# DUF3052 domain protein (Deinococcus): antibody Fv design notes

The binder covers a mixed surface on this DUF3052 domain-containing protein. One part is a run of strand residues, G88 to S93, with M91 near its middle. Beside it, a helix offers charged and polar side chains: R74, D75 and H78. Further along lies a greasier patch built from I9, I23, V35 and W62, with the acidic E21 at its edge.

The binder is an antibody Fv. In the starting design, the heavy chain lay over the helix and M91. Heavy K54 paired with target D75, heavy D101 and D102 paired with R74, and heavy Q33 hydrogen-bonded to the backbone of M91. The light chain covered the greasy patch, mostly with a phenylalanine- and leucine-rich CDR-L1.

Structures and outcomes alike are computed, judged from modelled interfaces; no assay was run. Residues are numbered sequentially along each chain, not by an antibody scheme.

Target sequence: MHLKPELRIQVFGEPQPTPEEHITGNTTADPDAVVAHAHNQQELEALLPDLRGAIKKNTLIWLLYPKGNKAFHRDTIHTFMRTQGLQGTSMISVDKIWSAMRFKMLD

Starting design: VH: QVQLVQSGAEVKKPGSSVKVSCKASGYNFASHQNHWVRQAPGQGLEWMGVIYAKYDITDYNQRFKGRVTITADESTSTAYMELSSLRSEDTAVYYCAREDDDEDYFDYWGQGTLVTVSS VL: DIVMTQTPLSLSVTPGQPASISCRSSRSFPLFFLILGVHWYLQKPGQSPQLLIYKDDDRAIGVPDRFSGSGSGTDFTLKISRVEAEDVGVYYCSQILLNSFTFGQGTKLEIK

The two are predicted to dock like this:
């Protein structure tokens, strides 16, 4: 009679999850997944050092970014993250405001 | 008109490989995610993987790890799915499908390709 | 293991009567920010699947308004207000779960 462990998630940027959302924000050590929110390139660059300190080989890495920003969109994000050793592996629409991109570490 | 046209039915022996093609027309092929889904006789739908040519993205259902390879030829707007080390349980209809603008749903599907694996 | 569970697996409906299909995600969380809506497909006999409802409650192009979707969290429902003969087929729900697309087992709808 054993329950599967819940995934531990560390959330970067705004919005942060509420207690009802079953997510342990920045209190999770050694997360299974990281979820980052960035509204623009400056926010993305600011969160990267802490995000990189939190991820390991098998960590799920998701970046949420706003729709409709001509200066900060999936093309610019994918190109920039590749220069940072992070390869896009999935792209999805979250809702009317947010899109998301999954990354893995390049070897 | 958006269309996805797949190659014809195939009969294969166990241990061989099959490569199914999916030719897209009526949209910018490289700018959409192209998925493969299979359906065994009398069974449900099973996602196999995706290719997003513009971004050099491929990803696979781990159930098929090491056996499935998805590729694309942008000049012909054609996706390919190759399944190796075929078994009798790989007998299925194989579909390609287009994802609508990164929305995680499939708005257009190919006609399906029956692959029969028999001794 | 993340699964989408549909109930019922089979439905026999008198024409003109309503039908309801449930889809439940077995997800134990924690990707609330990435838990997307459920999508519904209809596979008519001998045909490829076709998109019916996306993002829980939006109808695909050409889908009649007798089809509606609802739900939240892990529980989602497809309703047909008045079943017609053309509605026969297998209904599938789907969701992206942990970077994998997952389908329910399917619900076969037949006319009584």
């Amino acid at each position: 009679m054993h329950l599967k462990p819940e995934l531990r998630i560390q959330v970067f940027g705004e919005p942060q999850p509420t207690p009802e959302e079953h997510i342990t924000g920045n209190t999770t050590a050694d997360p299974d997944a990281v979820v980052a929110h960035a509204h623009n390139q400056q926010e993305l660059e600011a969160l990267l050092p802490d995000l990189r300190g939190a991820i390991k080989k098998n960590t799920l890495i998701w970046l949420l970014y706003p729709k409709g920003n001509k200066a900060f969109h999936r093309d610019t994000i994918h190109t920039f993250m590749r220069t940072q050793g992070l390869q896009g592996t999935s792209m999805i629409s979250v809702d009317k405001i947010w899109s998301a991109m999954r990354f893995k570490m390049l070897d | 008109q958006v269309q996805l046209v797949q190659s014809g039915a195939e009969v294969k022996k166990p241990g061989s490989s099959v490569k199914v093609s999916c030719k897209a027309s009526g949209y910018n092929f490289a700018s959409h995610q192209n998925h493969w889904v299979r359906q065994a006789p009398g069974q449900g739908l099973e996602w196999m993987g995706v290719i997003y040519a513009k971004y050099d993205i491929t990803d696979y259902n781990q159930r098929f790890k090491g056996r499935v390879t998805i590729t694309a030829d942008e000049s012909t707007s054609t996706a390919y799915m190759e399944l190796s080390s075929l078994r009798s349980e790989d007998t299925a209809v194989y579909y390609c499908a287009r994802e609508d603008d990164d929305e995680d749903y499939f708005d257009y599907w190919g006609q399906g390709t029956l692959v029969t694996v028999s001794s | 293991d993340i699964v989408m569970t549909q109930t019922p697996l089979s439905l026999s409906v008198t024409p003109g009567q309503p039908a309801s299909i449930s889809c439940r995600s077995s997800r134990s969380f924690p990707l609330f920010f990435l838990i997307l809506g459920v999508h519904w497909y209809l596979q008519k006999p001998g045909q490829s699947p076709q998109l019916l409802i996306y993002k829980d409650d939006d109808r695909a192009i050409g889908v009649p308004d007798r089809f509606s979707g609802s739900g939240s969290g892990t529980d989602f429902t497809l309703k047909i207000s008045r079943v017609e003969a053309e509605d026969v087929g297998v209904y599938y729900c789907s969701q992206i779960l942990l970077n994998s697309f997952t389908f329910g087992q399917g619900t076969k709808l037949e006319i009584k």

## Light F32D and light F33D

Both substitutions fell in CDR-L1. Light F32 lay against target E21, H22 and I23, and light F33 against I23 and V35. The complex formed by the target and the binder bearing F32D and F33D was predicted to be looser than with the current lead, so the starting design stayed in place. Neither new side chain could be placed reliably. A likely reason is that aspartate carries a charge into a largely nonpolar patch, with the like-charged E21 nearby. The pair was not separated.

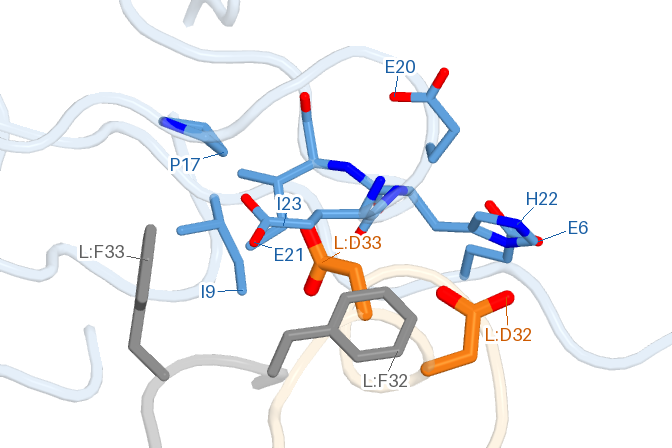
Light F32D and F33D laid onto the earlier design's pose, near target I9, P17, E21 and I23; old side chains are gray, new ones orange and target residues blue. These views use one predicted model apiece and draw its polar contacts as dashes; the text counts only contacts that most of the models share.

## Heavy Y52G and heavy Y55D

These CDR-H2 tyrosines sat over the helix side of the site. Heavy Y52 touched target M91; heavy Y55 touched R74, D75, H78 and M91 and hydrogen-bonded to D75. Adding Y52G and Y55D was expected to make binding much weaker, and the lead did not change. No dependable placement emerged for either residue. Glycine has no side chain to cover M91, and aspartate would bring a second negative charge near D75, which may explain the loss. The shares of the two remain unknown.

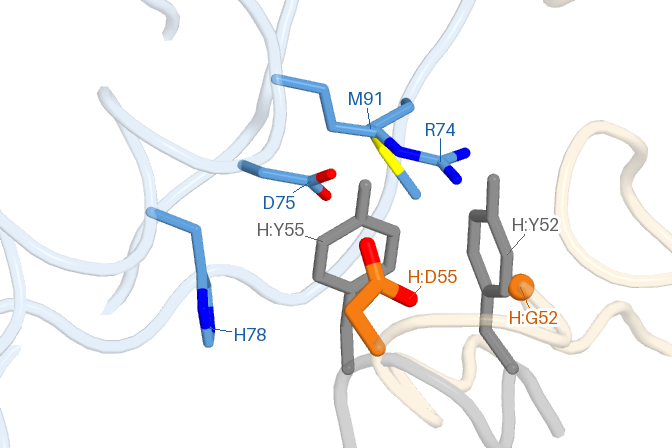
Heavy Y52G and Y55D near target R74, D75, H78 and M91.

## Heavy D104H

Heavy D104, in CDR-H3, made no steady contact with the target. With D104H in place, predicted binding stayed about level, and the substitution was not carried forward. The histidine did reach target I92 and S93 and hydrogen-bonded to the backbone of S93. Meanwhile, heavy D102 lost its salt bridge to R74 and its backbone pairing with S93, and heavy E103 lost a hydrogen bond to S93. The gains and losses plausibly cancelled.

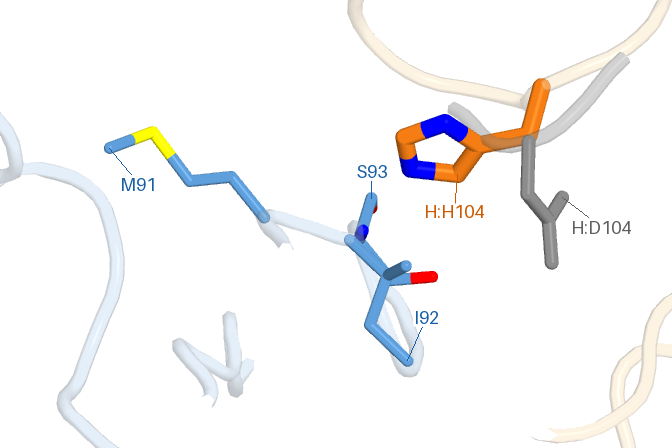
Heavy D104H near target M91, I92 and S93.

## Heavy Y52E

Here heavy Y52 changed alone, again starting from its contact with target M91. The complex of the target with the Y52E binder was predicted to be far looser than with the current lead, which was kept. The glutamate had no confidently modelled contact. The likely problem is a charged side chain where the tyrosine had covered nonpolar M91. Since nothing else changed, the predicted loss belongs to this substitution.

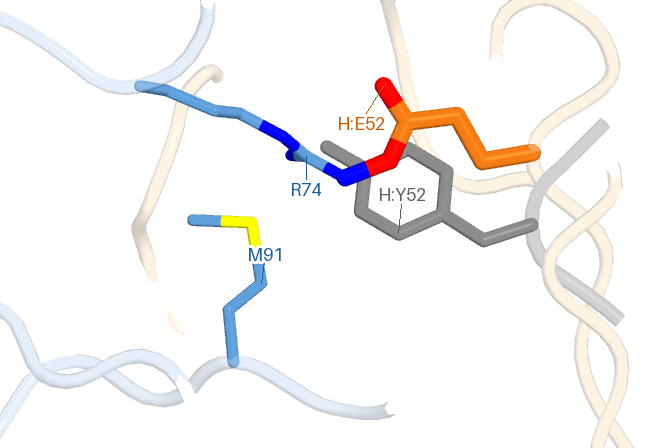
Heavy Y52E near target R74 and M91.

## Light F33M and light L98I

Light F33 lay on target I23 and V35, while light L98, in CDR-L3, made only marginal contact with L60 and R102. Adding F33M and L98I should have made binding weaker, according to the prediction, and the lead stood. Neither replacement settled into a dependable contact. Both remain nonpolar, so polarity cannot be the issue; the loss of an aromatic ring at position 33 may matter, but the paired change leaves that open.

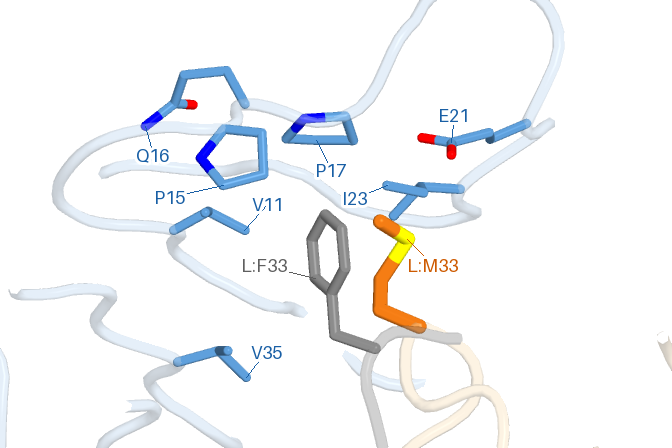
Light F33M near target V11, P17, E21, I23 and V35.

## Light F32W

Light F32 still touched target E21, H22 and I23 in the current lead. With F32W in place, binding was predicted to rise, and this binder became the new lead. The tryptophan spread over target I9, V11, P17, E21, I23 and V35. Neighboring light L31 gained W62, and light F33 gained L64 and V94. The larger aromatic surface probably buries more of the greasy patch, and as a lone change it can be credited with the gain.

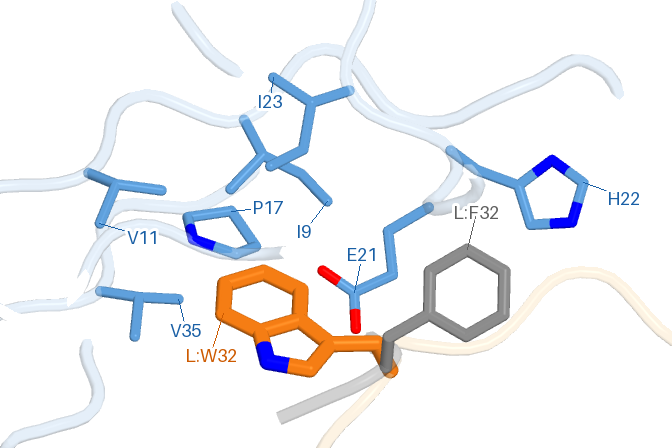
Light F32W near target I9, V11, P17, E21, H22, I23 and V35.

## Heavy Y55F and heavy D104N

In the new lead, heavy Y55 hydrogen-bonded to target R74 and D75 and lay against R74, H78 and M91. Heavy D104 again had no steady contact. The complex with the Y55F, D104N binder was predicted to be tighter than with the current lead, and both substitutions were carried forward. Phenylalanine kept contact with D75 and H78 without the tyrosine hydroxyl, while heavy N104 hydrogen-bonded to the backbone of S93. Heavy S31 also gained a backbone hydrogen bond to R74. Asparagine's neutral, polar side chain may suit the strand edge, but the two changes cannot be credited separately.

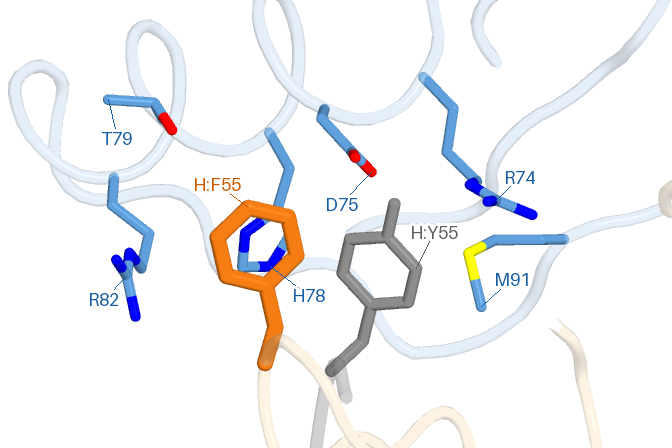
Heavy Y55F near target R74, D75, H78, T79, R82 and M91.

## Heavy I57N and heavy D102Y

Heavy I57 covered target H78, G88, T89 and M91. Heavy D102 formed a salt bridge with R74 and a backbone hydrogen bond with S93. Adding I57N and D102Y was predicted to make binding much weaker, leaving the lead unchanged. Heavy N57 kept only a hydrogen bond to the backbone of G88, and heavy Y102 had only slight contact with K67 and S93. The lost acid–arginine pairing is a plausible cause, as is the lost nonpolar cover from I57.

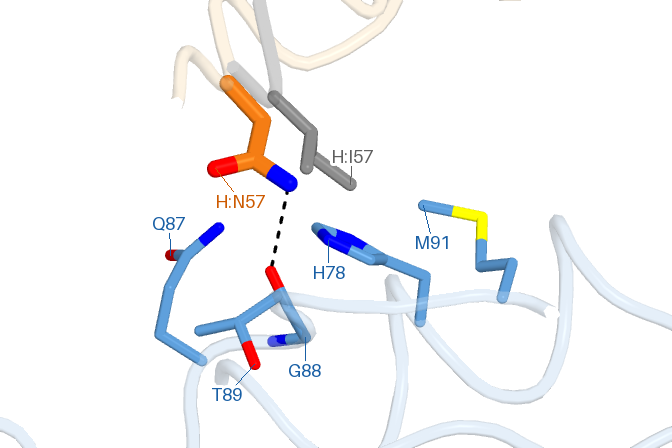
Heavy I57N near target H78, Q87, G88, T89 and M91.

## Heavy Q33D and heavy D59L

Heavy Q33 touched target M91 and hydrogen-bonded to its backbone; heavy D59 hydrogen-bonded to S90. With Q33D and D59L in place, predicted binding fell sharply, and neither was kept. Heavy D33 formed a new salt bridge with R74, but heavy L59 scarcely met T89. Heavy Y52 also lost its contacts with R74. One new charge pair apparently did not repay the lost polar contacts along the strand, though the two substitutions were not tested apart.

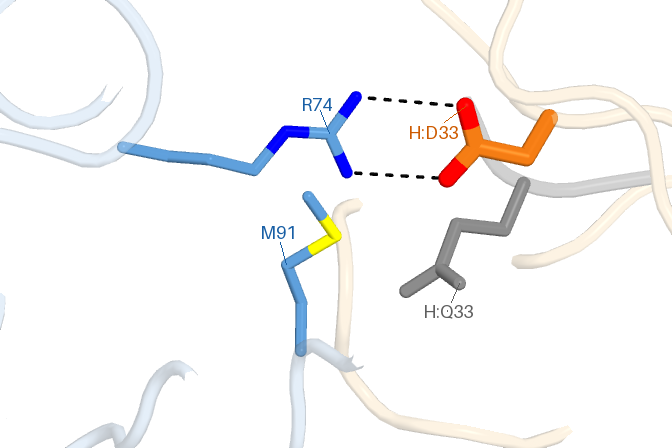
Heavy Q33D near target R74 and M91.

## Heavy Y52H and light N99L

By now heavy Y52 hydrogen-bonded to target R74 and D75 and lay on R74 and M91. Light N99 hydrogen-bonded to S90. The binder bearing Y52H and N99L was predicted to form a looser complex than the current lead, which remained. Heavy H52 kept R74 and M91 but lost the D75 bond, while light L99 traded S90 for W62. Fewer hydrogen bonds may account for the drop, with no way to divide it between the chains.

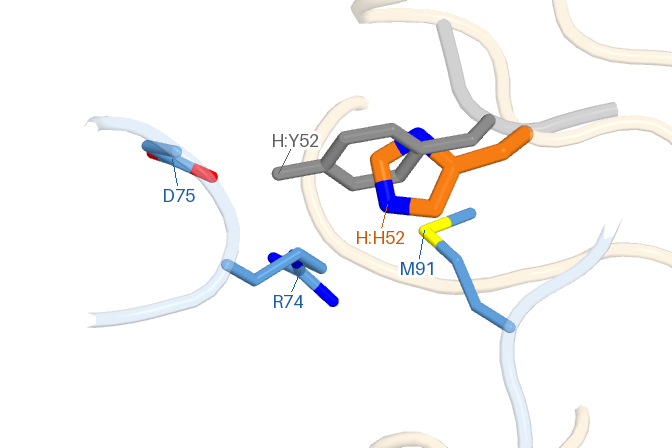
Heavy Y52H near target R74, D75 and M91.

## Heavy I57S and light W32Y

Heavy I57 still covered target H78, G88, T89 and M91, and light W32 rested on V11 and V35. Adding I57S and W32Y was expected to make binding far weaker, so the lead held. Heavy S57 reached only T89, including its backbone, and light Y32 moved to P17, V35 and H37. The whole pose shifted, which blurs any local reading. Both new side chains are smaller and more polar, a reasonable but unproven explanation.

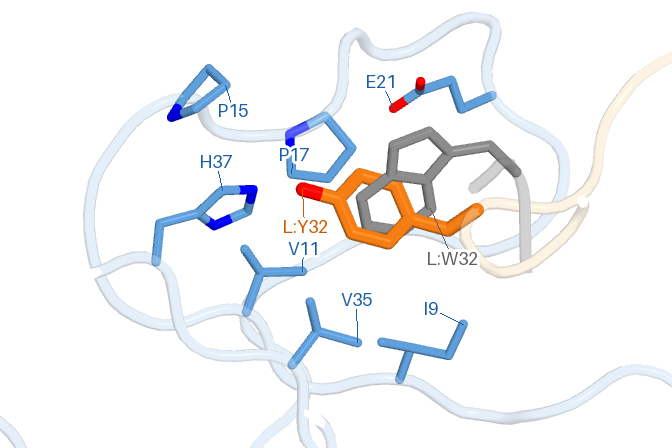
Light W32Y near target I9, V11, P17, E21, V35 and H37.

## Heavy K54N and light N99I

Heavy K54 held a salt bridge with target D75, and light N99 a hydrogen bond with S90. With K54N and N99I in place, binding was predicted to drop steeply; the lead was retained. Heavy N54 hardly reached D75, and light I99 found no steady partner. Asparagine cannot replace lysine's positive charge, and isoleucine cannot hydrogen-bond through its side chain. Either loss could contribute.

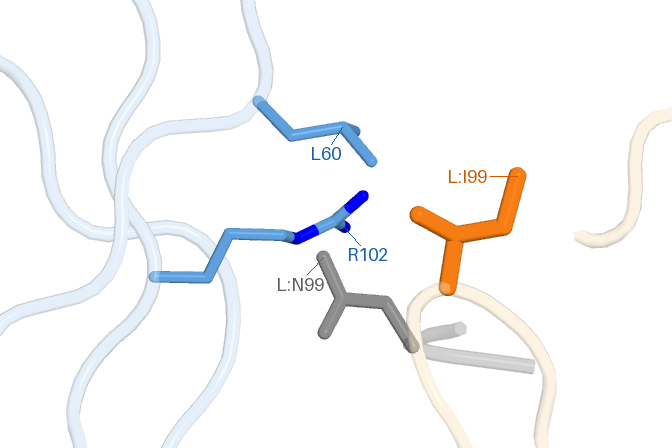
Light N99I near target L60 and R102, with the old binder laid onto the new pose.

## Heavy S31H and heavy Y52H

Heavy S31 gave a backbone hydrogen bond to target R74; heavy Y52 bonded to R74 and D75 and covered R74 and M91. The complex carrying S31H and Y52H was predicted to be much looser than the current lead, which stayed. Heavy H31 kept the same backbone bond. Heavy H52 again lost D75, and heavy Q33 no longer lay on M91. These modest contact changes do not fully explain so large a fall.

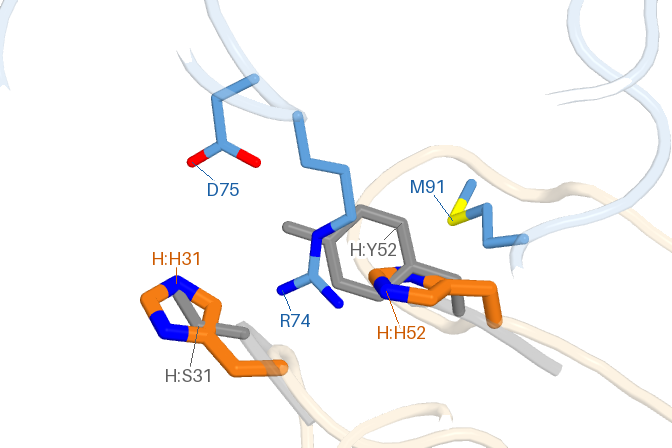
Heavy S31H and Y52H near target R74, D75 and M91.

## Heavy Y52F and light W32G

This step removed the hydroxyl from heavy Y52, which bonded to target R74 and D75, and the whole side chain from light W32, which covered V11 and V35. Adding Y52F and W32G should have made binding much weaker, by the prediction, and the lead was unchanged. Heavy F52 kept R74 and M91, but light G32 only grazed E21, and the pose shifted. Losing the tryptophan's bulk is a likely contributor; the effect of Y52F stays unresolved.

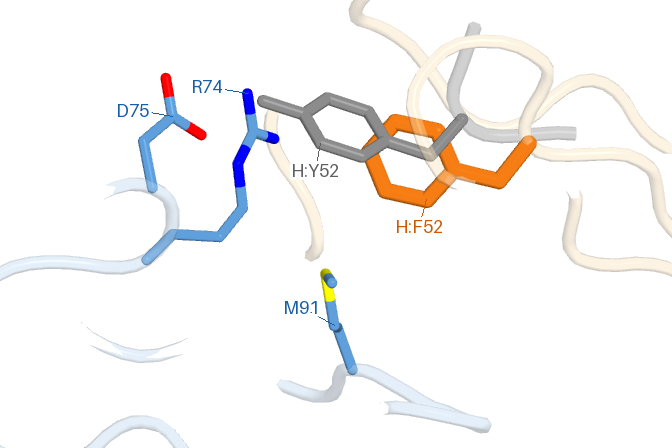
Heavy Y52F near target R74, D75 and M91.

## Heavy D102Y

Heavy D102 changed alone here, from a salt bridge with target R74 and a backbone hydrogen bond with S93. With D102Y in place, predicted binding fell far below that of the current lead, which was kept. Heavy Y102 retained a backbone bond to S93 but lost R74. Tyrosine has no negative charge to pair with the arginine, which probably explains much of the loss.

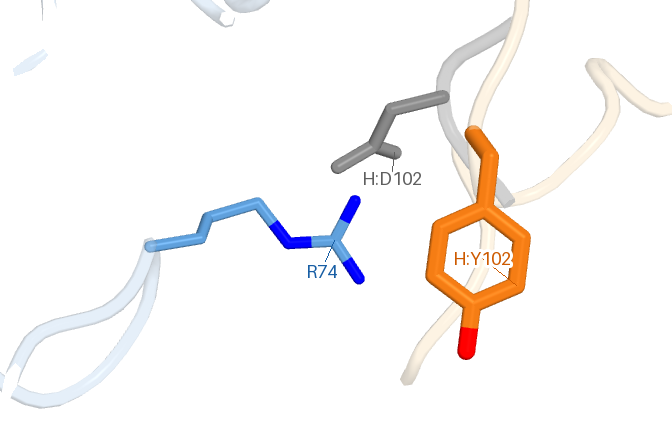
Heavy D102Y near target R74.

## Heavy F55L and light W32G

Heavy F55 lay on target D75 and H78, and light W32 on V11 and V35. The complex with F55L and W32G was predicted to be looser than with the current lead, so neither was adopted. Heavy L55 kept H78 alone, and light G32 had only faint contact with E21 and I23. Both changes removed an aromatic ring, the likeliest common cause, but their shares are unknown.

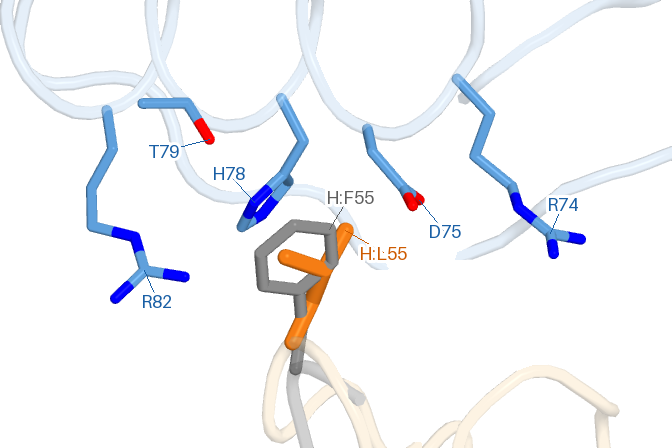
Heavy F55L near target R74, D75, H78, T79 and R82.

## Heavy Y52D and heavy D102P

Heavy Y52 bonded to target R74 and D75 and lay on R74 and M91; heavy D102 paired with R74 and S93. Adding Y52D and D102P was predicted to make binding much weaker, and the lead remained. Heavy D52 did form a salt bridge with R74, and heavy P102 touched M91 and I92. However, heavy Q33 lost both its contacts with M91. Moving the negative charge from 102 to 52 evidently did not compensate in the model.

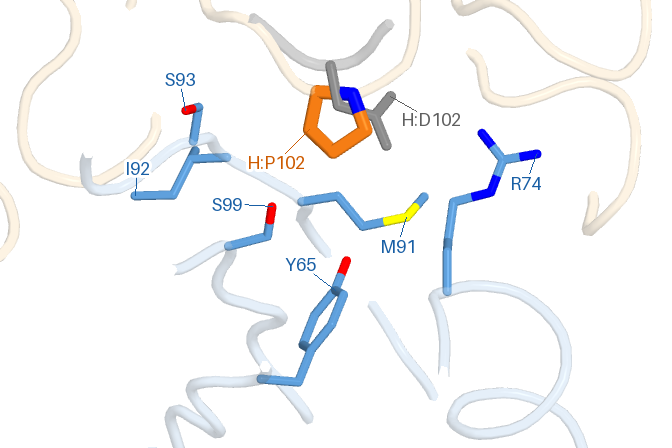
Heavy D102P near target Y65, R74, M91, I92, S93 and S99.

## Heavy Y52M and light I96K

Heavy Y52 had the same contacts with target R74, D75 and M91, while light I96 just reached I92. With Y52M and I96K in place, binding was predicted to rise, and the pair entered the lead. Heavy M52 kept M91 but gave up R74 and D75. Light K96 hydrogen-bonded to the backbone of M91 and lay on I92, and heavy F55 gained R74, M91 and a backbone bond to Q87. Flexible, nonpolar methionine is a plausible match for M91, but light K96 may deserve part or all of the credit.

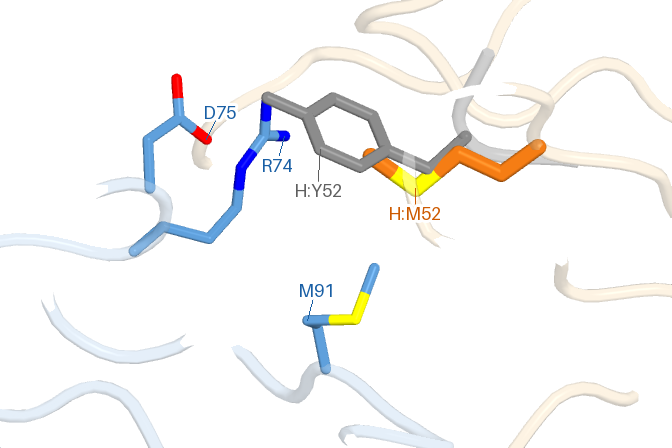
Heavy Y52M near target R74, D75 and M91.

## The final design

That last lead is the overall best: light F32W and I96K with heavy Y52M, Y55F and D104N. It was predicted to bind far more tightly than the starting design.

Final design: VH: QVQLVQSGAEVKKPGSSVKVSCKASGYNFASHQNHWVRQAPGQGLEWMGVIMAKFDITDYNQRFKGRVTITADESTSTAYMELSSLRSEDTAVYYCAREDDDENYFDYWGQGTLVTVSS VL: DIVMTQTPLSLSVTPGQPASISCRSSRSFPLWFLILGVHWYLQKPGQSPQLLIYKDDDRAIGVPDRFSGSGSGTDFTLKISRVEAEDVGVYYCSQKLLNSFTFGQGTKLEIK

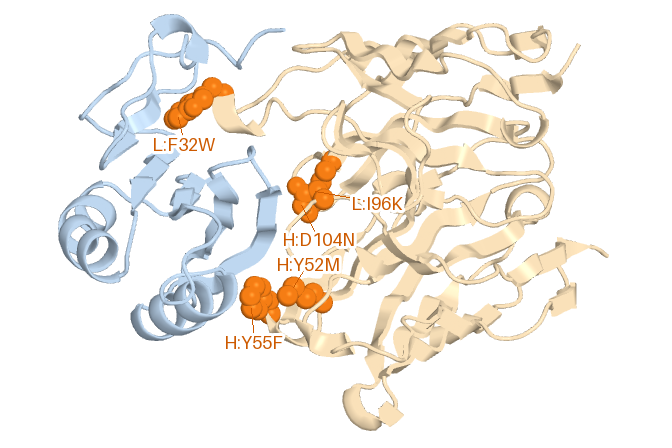
The whole final complex, with the target pale blue, the binder pale orange and side chains that differ from the start shown as orange spheres.

## What this target wants from a binder

The predictions favor a nonpolar, mainly aromatic light-chain CDR-L1 over the patch around target I9, V35 and W62. Tryptophan at light 32 has the clearest support, since it helped alone. Aspartate, glycine and tyrosine there appeared only in losing pairs. Phenylalanine at light 33 also looks worth keeping, though it was never varied alone.

Over target M91, the predictions favor a side chain at heavy 52 that covers the methionine without a negative charge. Glutamate failed alone; methionine succeeded alongside light I96K. Heavy 57 appears to want a nonpolar residue, and heavy 55 an aromatic one, but both lessons come from paired changes.

Charge matters most near the helix. The models favor lysine at heavy 54 facing D75, with some doubt, and aspartate at heavy 102, whose replacement by tyrosine was costly alone. Heavy D102 paired with R74 in earlier leads, though that contact is not among the confident ones in the final complex.

Along the strand from S90 to S93, polar side chains look useful: asparagine at heavy 104 and light 99, glutamine at heavy 33 and lysine at light 96. What the predictions advise against is an acid over M91, small or polar replacements in the greasy patch, and trading an established contact for a single new salt bridge.